# Interface edits in a minibinder against DNA polymerase III subunit psi

The target is the psi subunit of DNA polymerase III from Gammaproteobacteria, a component of the clamp loader. The site is largely helical, with nonpolar side chains among lysines, an arginine and glutamates.

Target sequence: MQSRNEYLEALGIPDFLYSKIELVPETSAPLSFMVIELSSKDSFCETGKTRDLLVKMLASIELNLNNIHLASVELSSLDSFIKENPAQVVLVMDSTFKSDKPSLFSTYHPRDVIKDSSLKRDTWEILKRVKQCLK

Starting binder, 71 residues: SEREMGEVLMKLAEGYIEGDRREFRRAYEEFSRKFGERKARELLRVIREDLMGLEESPQAMILALLFFFDD

Here is the predicted structure of the unmutated complex.
């Protein structure tokens, strides 16, 4: 027990806080939730600080990466990408993107939040809306 | 450390949700000692202004607080 907890907490995430997240249902249907970035700069599709913060953002709404599709998609290709990869909810993490659909959300990219923690409140408000839409 | 913060936040969230004012105050004071008075005051503000409505579980509250306060 003690050694296993030490390994998990060395990753910076207490084990007991994430046990509820493992109950996220697996589906064989189309993706439930897709998270898109519009630039590969400090990409959350690669391991690093931005991905670590994305994991914390998802955990704050009781989700994990197991059933979430991550993608880097140029703005010019976004509409076709969403059509070809249908999902119940789509979150575009780019502050310049504006949604015109109820299940299409936008918020700040983790690289921006790392540089400016005052963005966390606005990010949190969007994450709460995503959570409600996924219920 | 994140582990230390998570442990203190667990006590704080449980005291808050269960209405146990002694446990909450004790956990708040521990948070203030370990992480600083300024950060502790921000914690109270975030709880009141940004986390109202997460009263369904201490785990959800703790995870949201870690998003706000852990690097």

All structures and binding effects described here are computed predictions, not measurements. Each round edits the best design so far, called the baseline.

## Helices 3 and 4 and the C-terminal tail

Round 1 combines D50W and F67S. Set against the baseline, the variant's predicted affinity comes out far behind. In the starting binder, Asp50 on helix 3 forms a salt bridge with target Arg121, while Phe67 on helix 4 lies against target Leu53, Met57, Lys120 and Thr123. The variant cannot be placed reliably on the target. Losing either the charge or the ring could be responsible, and neither edit is kept.

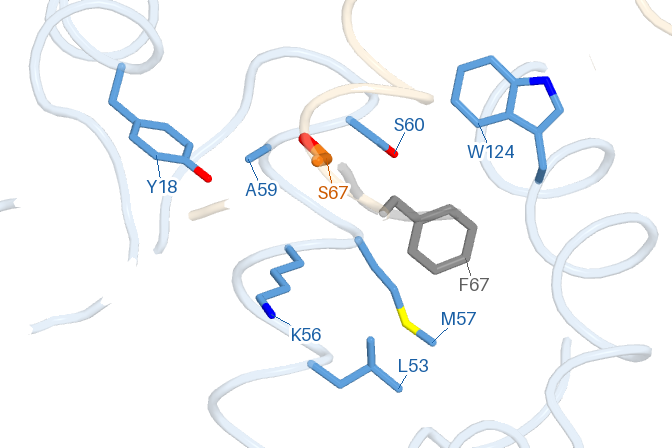
F67S laid onto the earlier pose, with the old side chain gray, the new one orange and target residues, including Leu53, Met57 and Trp124, blue. Each close-up shows one of several predicted models, with close polar atoms joined by dashes; the text follows the consensus of the predictions, so the two can differ.

Round 2 makes D70T in the binder's tail. Here the edit raises predicted binding and enters the baseline. A salt bridge to target Lys56 gives way to a hydrogen bond with that lysine and a backbone hydrogen bond with target Lys120. Engaging both lysines may anchor the tail better, although binder Ala60 loses contact with target Glu62.

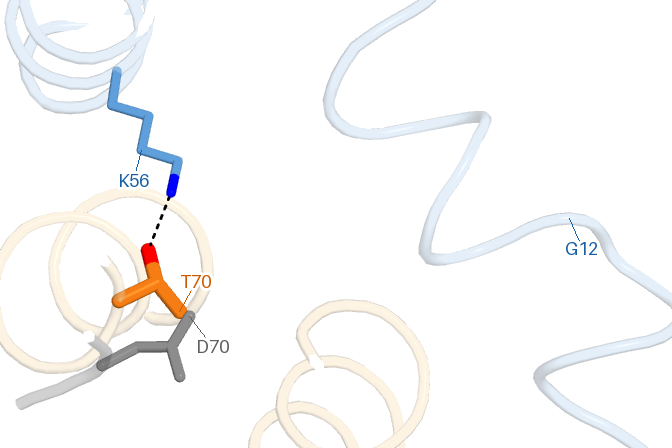
D70T beside target Gly12 and Lys56.

Round 3 makes I62V on helix 4. Modelled affinity afterwards stands above that of the baseline, and the edit is kept. The binder's isoleucine only grazes target Leu17, and the shorter valine has no consistent target contact, so the contacts do not explain the gain.

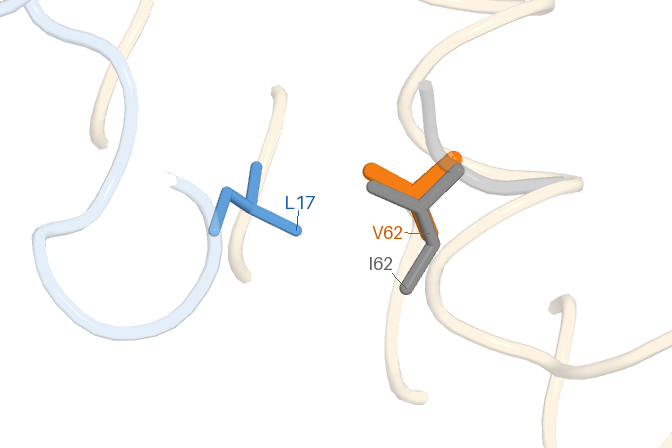
I62V with target Leu17.

Round 4 makes the neighbouring edit L63A. This sequence is predicted to bind more loosely and is dropped. Alanine still meets target Ala59, but binder Phe67 loses contact with target Trp124. In this background, leucine may help seat helix 4.

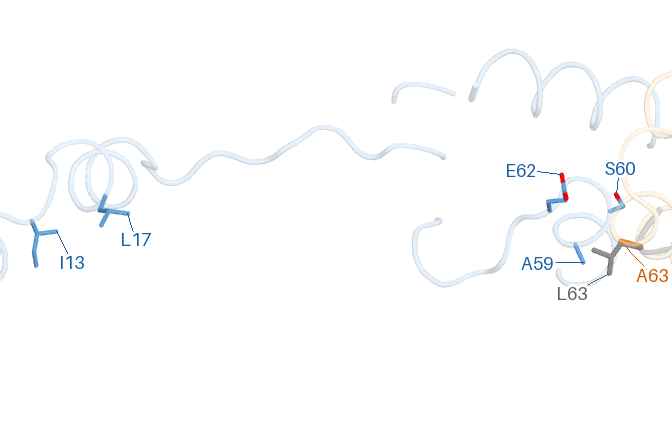
L63A near target Leu17, Ala59 and Ser60.

Round 5 makes F67Q, which seems to hurt predicted binding severely. In the baseline, the binder's ring nestles among target Leu53, Met57, Ser60, Lys120, Thr123 and Trp124. With glutamine, no dependable binding arrangement emerges, probably because a flexible polar amide cannot fill this largely nonpolar pocket as the ring does. Phenylalanine stays.

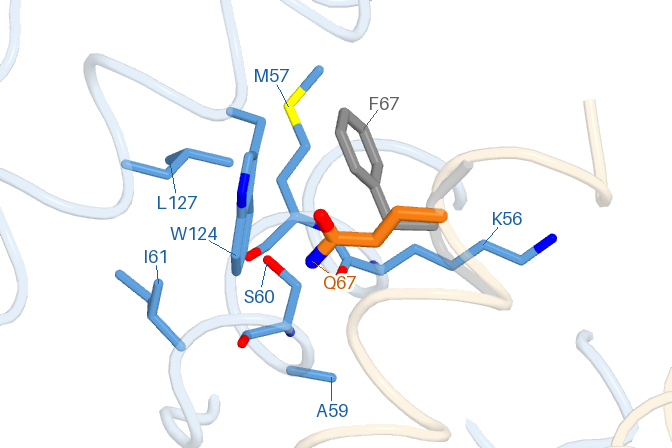
F67Q laid onto the earlier pose, near target Met57, Ser60 and Trp124.

Round 6 pairs E49D on helix 3 with D71N at the C terminus. The variant's computed affinity comes out ahead, and both edits are carried forward. Binder residue 49 gives up its salt bridge to target Arg121. Residue 71 still brushes target Lys56 and Lys120, and now Leu53 too, while binder Val62 gains contact with target Leu17. These changes offer no clear explanation, and neither edit can be credited alone.

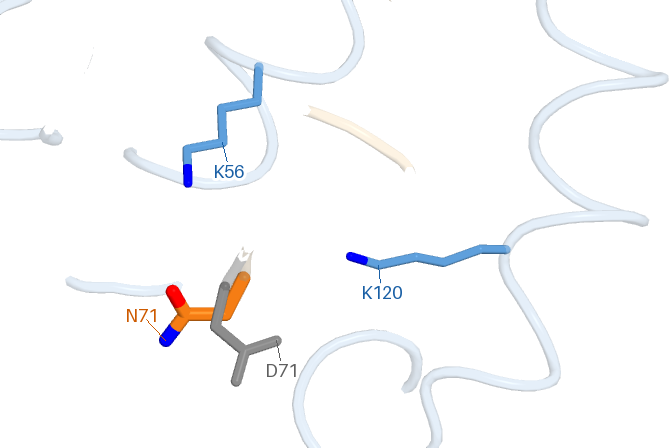
D71N beside target Lys56 and Lys120.

## Contacts around target Ala59 and Arg121

Round 7 makes L63V. Here the edit sharply lowers predicted binding and is discarded. Binder Leu63 by now reaches target Leu17, Tyr18, Ile21 and Ala59. Valine retains only the last, and binder Val62 also parts from target Leu17. Branching close to the backbone, which helices tolerate poorly, may contribute to the loss.

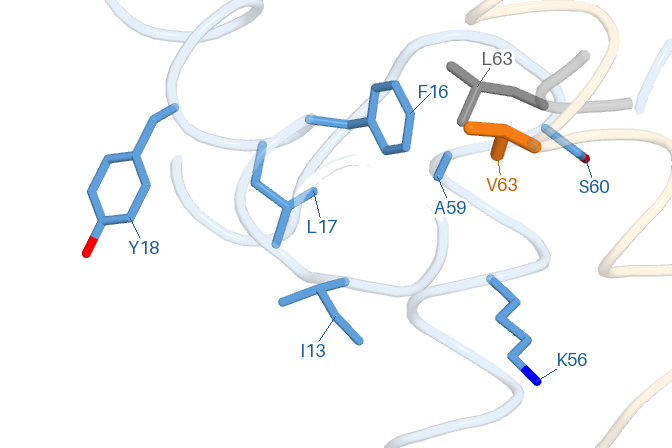
L63V near target Leu17, Tyr18 and Ala59.

Round 8 combines A60I and L63F on helix 4. Expected affinity stands about level with that of the baseline, which is retained. The binder shifts, and its residue 60 trades target Glu62 for target Ser60 and Leu63. The new ring spreads across target Ile13, Leu17, Tyr18, Lys56, Ala59, Ser60 and Leu63, and binder Glu42 gains a salt bridge to target Arg121. Losses may offset these gains, as binder Val62 leaves target Leu17 and binder Phe67 leaves target Trp124.

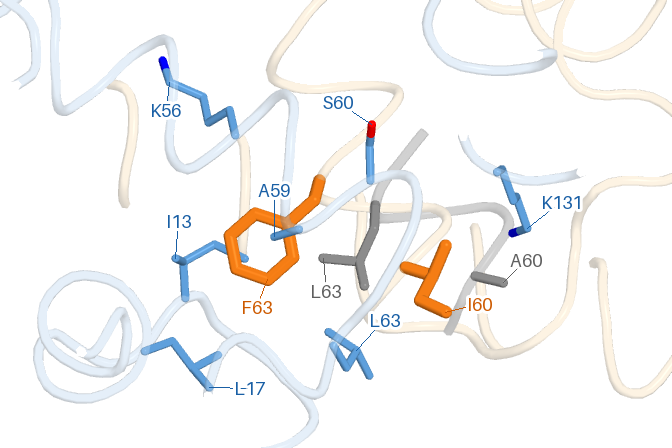
A60I and L63F with target Ile13, Leu17, Ala59, Ser60 and Leu63.

Round 9 makes D50Q. The sequence is predicted to bind far more loosely, so aspartate stays. Glutamine still rests against target Arg121 and keeps a backbone hydrogen bond to target Trp124, but cannot form the salt bridge. That charge pairing apparently outweighs any repulsion between the aspartate and nearby target Glu125.

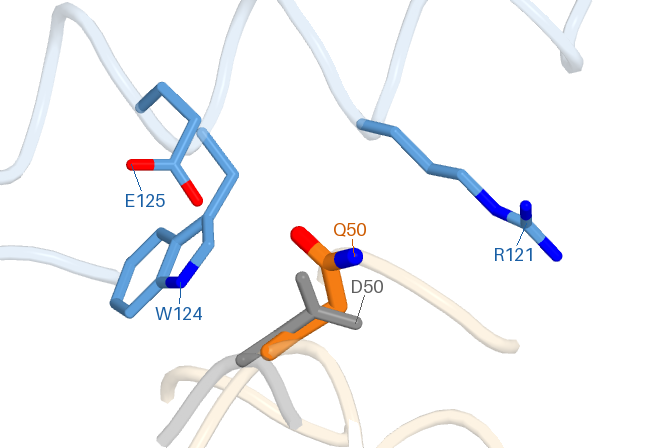
D50Q with target Arg121, Trp124 and Glu125.

Round 10 makes L63K, which seems to matter little for predicted binding and is not adopted. The binder repositions, and of leucine's target partners the lysine keeps only Ala59. Binder Val62 also loses target Leu17. The patch around that target leucine therefore appears dispensable when the binder can settle differently.

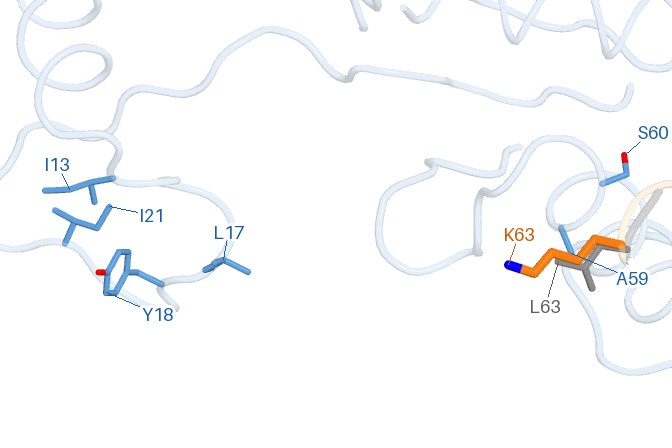
L63K near target Leu17, Tyr18, Ile21 and Ala59.

## The nonpolar pocket and its flanking lysines

Round 11 combines F67A and N71W. The variant's modelled affinity comes out far behind the baseline, and both edits are dropped. Alanine removes the ring from the pocket, tryptophan adds bulk at a lightly touching terminus, and the binder's placement becomes uncertain. Round 5 suggests that losing the ring could suffice, but the tryptophan's effect is not isolated.

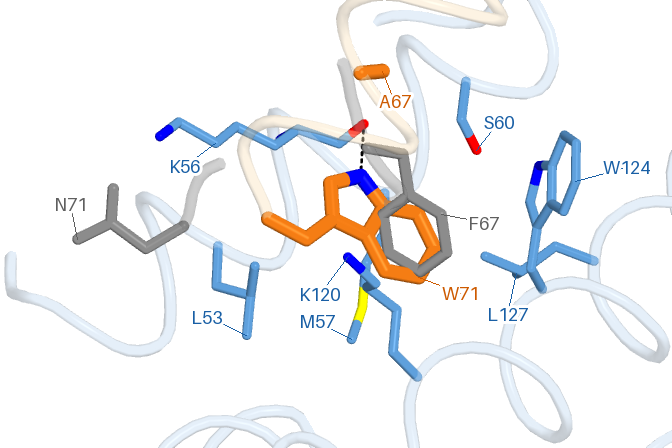
F67A and N71W with target Leu53, Lys56, Met57, Lys120 and Trp124.

Round 12 makes N71G. Here the edit lowers computed binding and is set aside. Like asparagine, glycine only skims target Leu53, Lys56 and Lys120, so local contacts do not account for the decline. Farther away, binder Leu54 loses contact with target Trp124.

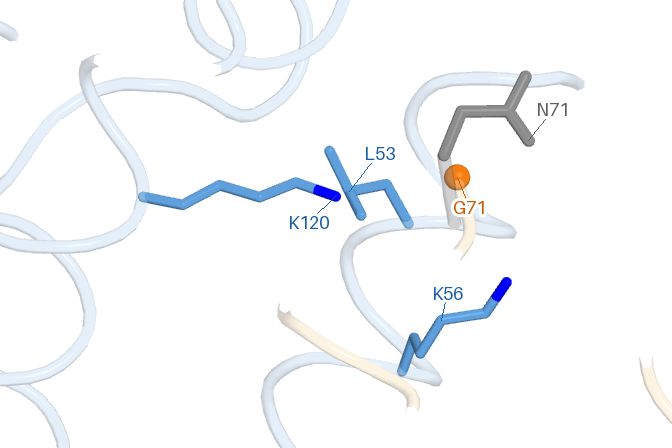
N71G beside target Leu53, Lys56 and Lys120.

Round 13 makes F67I. Predicted affinity stands far below that of the baseline, which is unchanged. Although isoleucine is nonpolar, it too leaves the binder without a credible placement. The pocket between target Met57 and Trp124 seems to need the size and flat shape of the ring as well as its hydrophobicity.

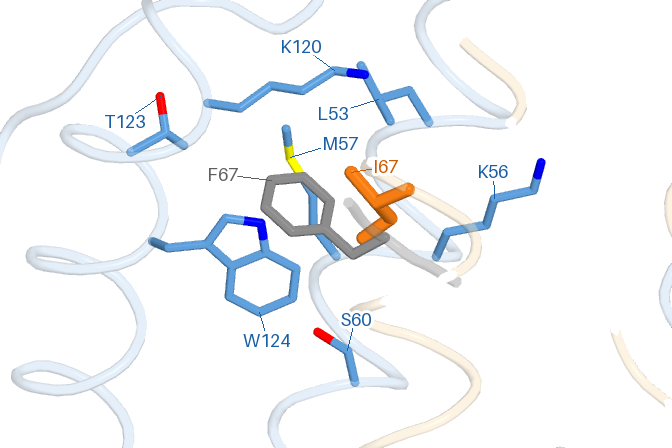
F67I among target Leu53, Met57, Lys120, Thr123 and Trp124.

Round 14 makes N71E. The sequence is expected to bind much more loosely, so asparagine remains. Glutamate gains a backbone hydrogen bond to target Lys56 but no salt bridge, and binder Phe67 loses contact with target Leu53. The new tail contact may come at the expense of the ring's fit.

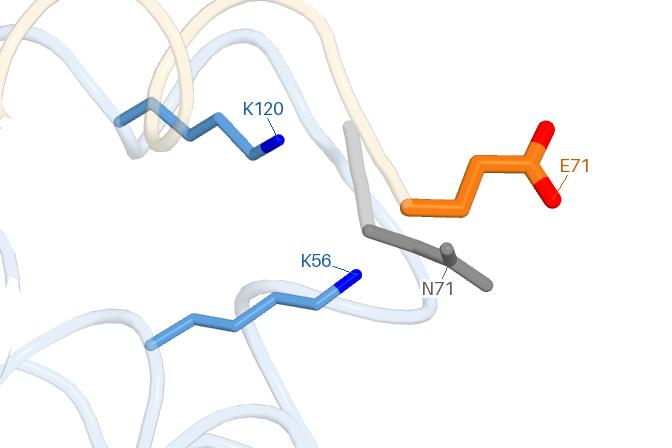
N71E beside target Lys56 and Lys120.

## Contacts around target Trp124 and Ser60

Round 15 pairs E56M, in the loop before helix 4, with L63A. The pair seems to help predicted binding and joins the baseline. Binder Glu56 has no lasting target contact, whereas its methionine replacement lies against target Trp124. The binder shifts, with its Ala63 meeting target Ala59 and Ser60 and giving up target Leu17, Tyr18 and Ile21. New hydrogen bonds link binder Glu55 to target Lys131 and binder Ser57 to target Glu62. The engaged loop plausibly outweighs the losses, which include binder Val62 leaving target Leu17 and binder Phe67 leaving target Trp124.

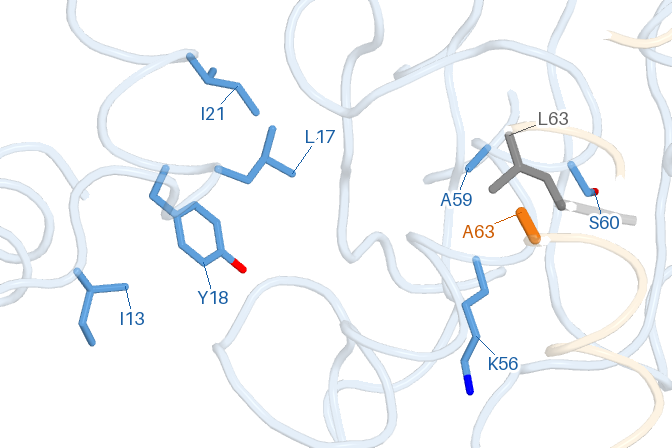
L63A near target Leu17, Tyr18, Ile21, Ala59 and Ser60.

Round 16 makes the reversal A63L. The variant's predicted affinity comes out far behind, so alanine stays. Both side chains contact target Ala59 and Ser60, but leucine does not regain its earlier partners and may crowd the shifted interface. Alanine thus contributes here despite its cost in round 4, which indicates that its value depends on the edits adopted since.

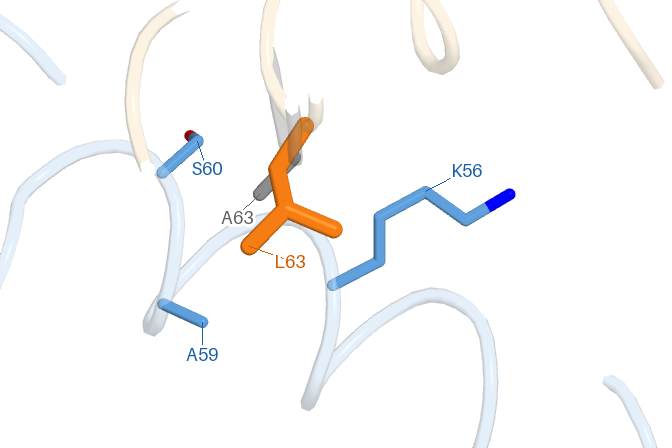
A63L with target Lys56, Ala59 and Ser60.

Round 17 makes D50Y. Here the edit lowers modelled binding and is not kept. Tyrosine preserves contact with target Arg121 and Trp124 but forfeits the salt bridge. Binder Phe68 also loses target Arg121, while binder Leu66 gains target Lys56. As with glutamine, the missing negative charge is the likely cost.

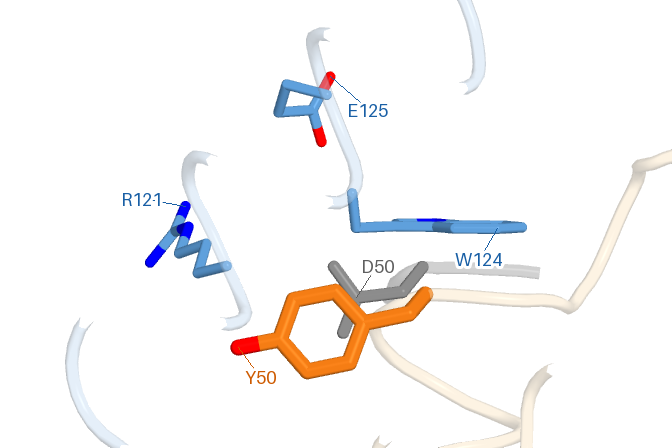
D50Y with target Arg121, Trp124 and Glu125.

## The whole interface

The best design is the round 15 variant, carrying E49D, E56M, I62V, L63A, D70T and D71N. Its predicted binding is far better than the starting binder's, and its interface is modelled with confidence.

Final sequence: SEREMGEVLMKLAEGYIEGDRREFRRAYEEFSRKFGERKARELLRVIRDDLMGLEMSPQAMVAALLFFFTN

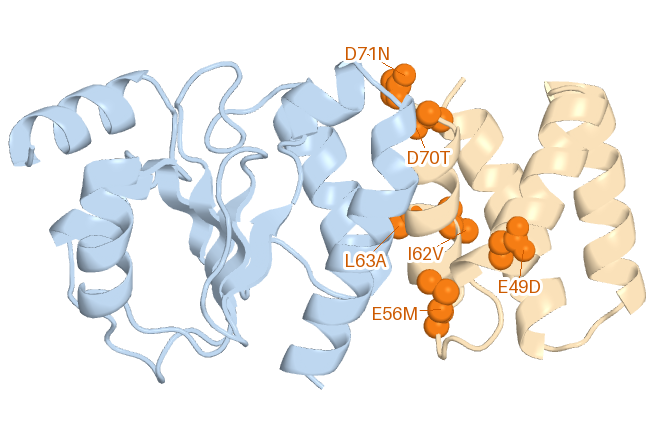
The final complex, with the target pale blue, the binder pale orange and side chains that differ from the start as orange spheres.

The predictions favor two binder anchors: Phe67 in the pocket lined by target Leu53, Met57, Val113, Lys120 and Thr123, and a negatively charged Asp50 paired with target Arg121. Nonpolar binder residues Leu51, Leu54, Met56, Ala64 and Phe68 gather around target Trp124, though none is tested alone. At the edges, the favored design has small hydrogen-bonding residues, with binder Ser57 at target Glu62 and binder Thr70 at target Lys56 and Lys120. Valine is preferred to isoleucine at binder position 62.

The predictions disfavor glutamine or isoleucine in place of the binder's ring at 67, neutral replacements at 50, glycine or glutamate in place of Asn71, and valine at 63. The preferred size at binder position 63 depends on context: leucine beats alanine in the earlier design, while alanine is favored in the final one, where the loop also engages the target.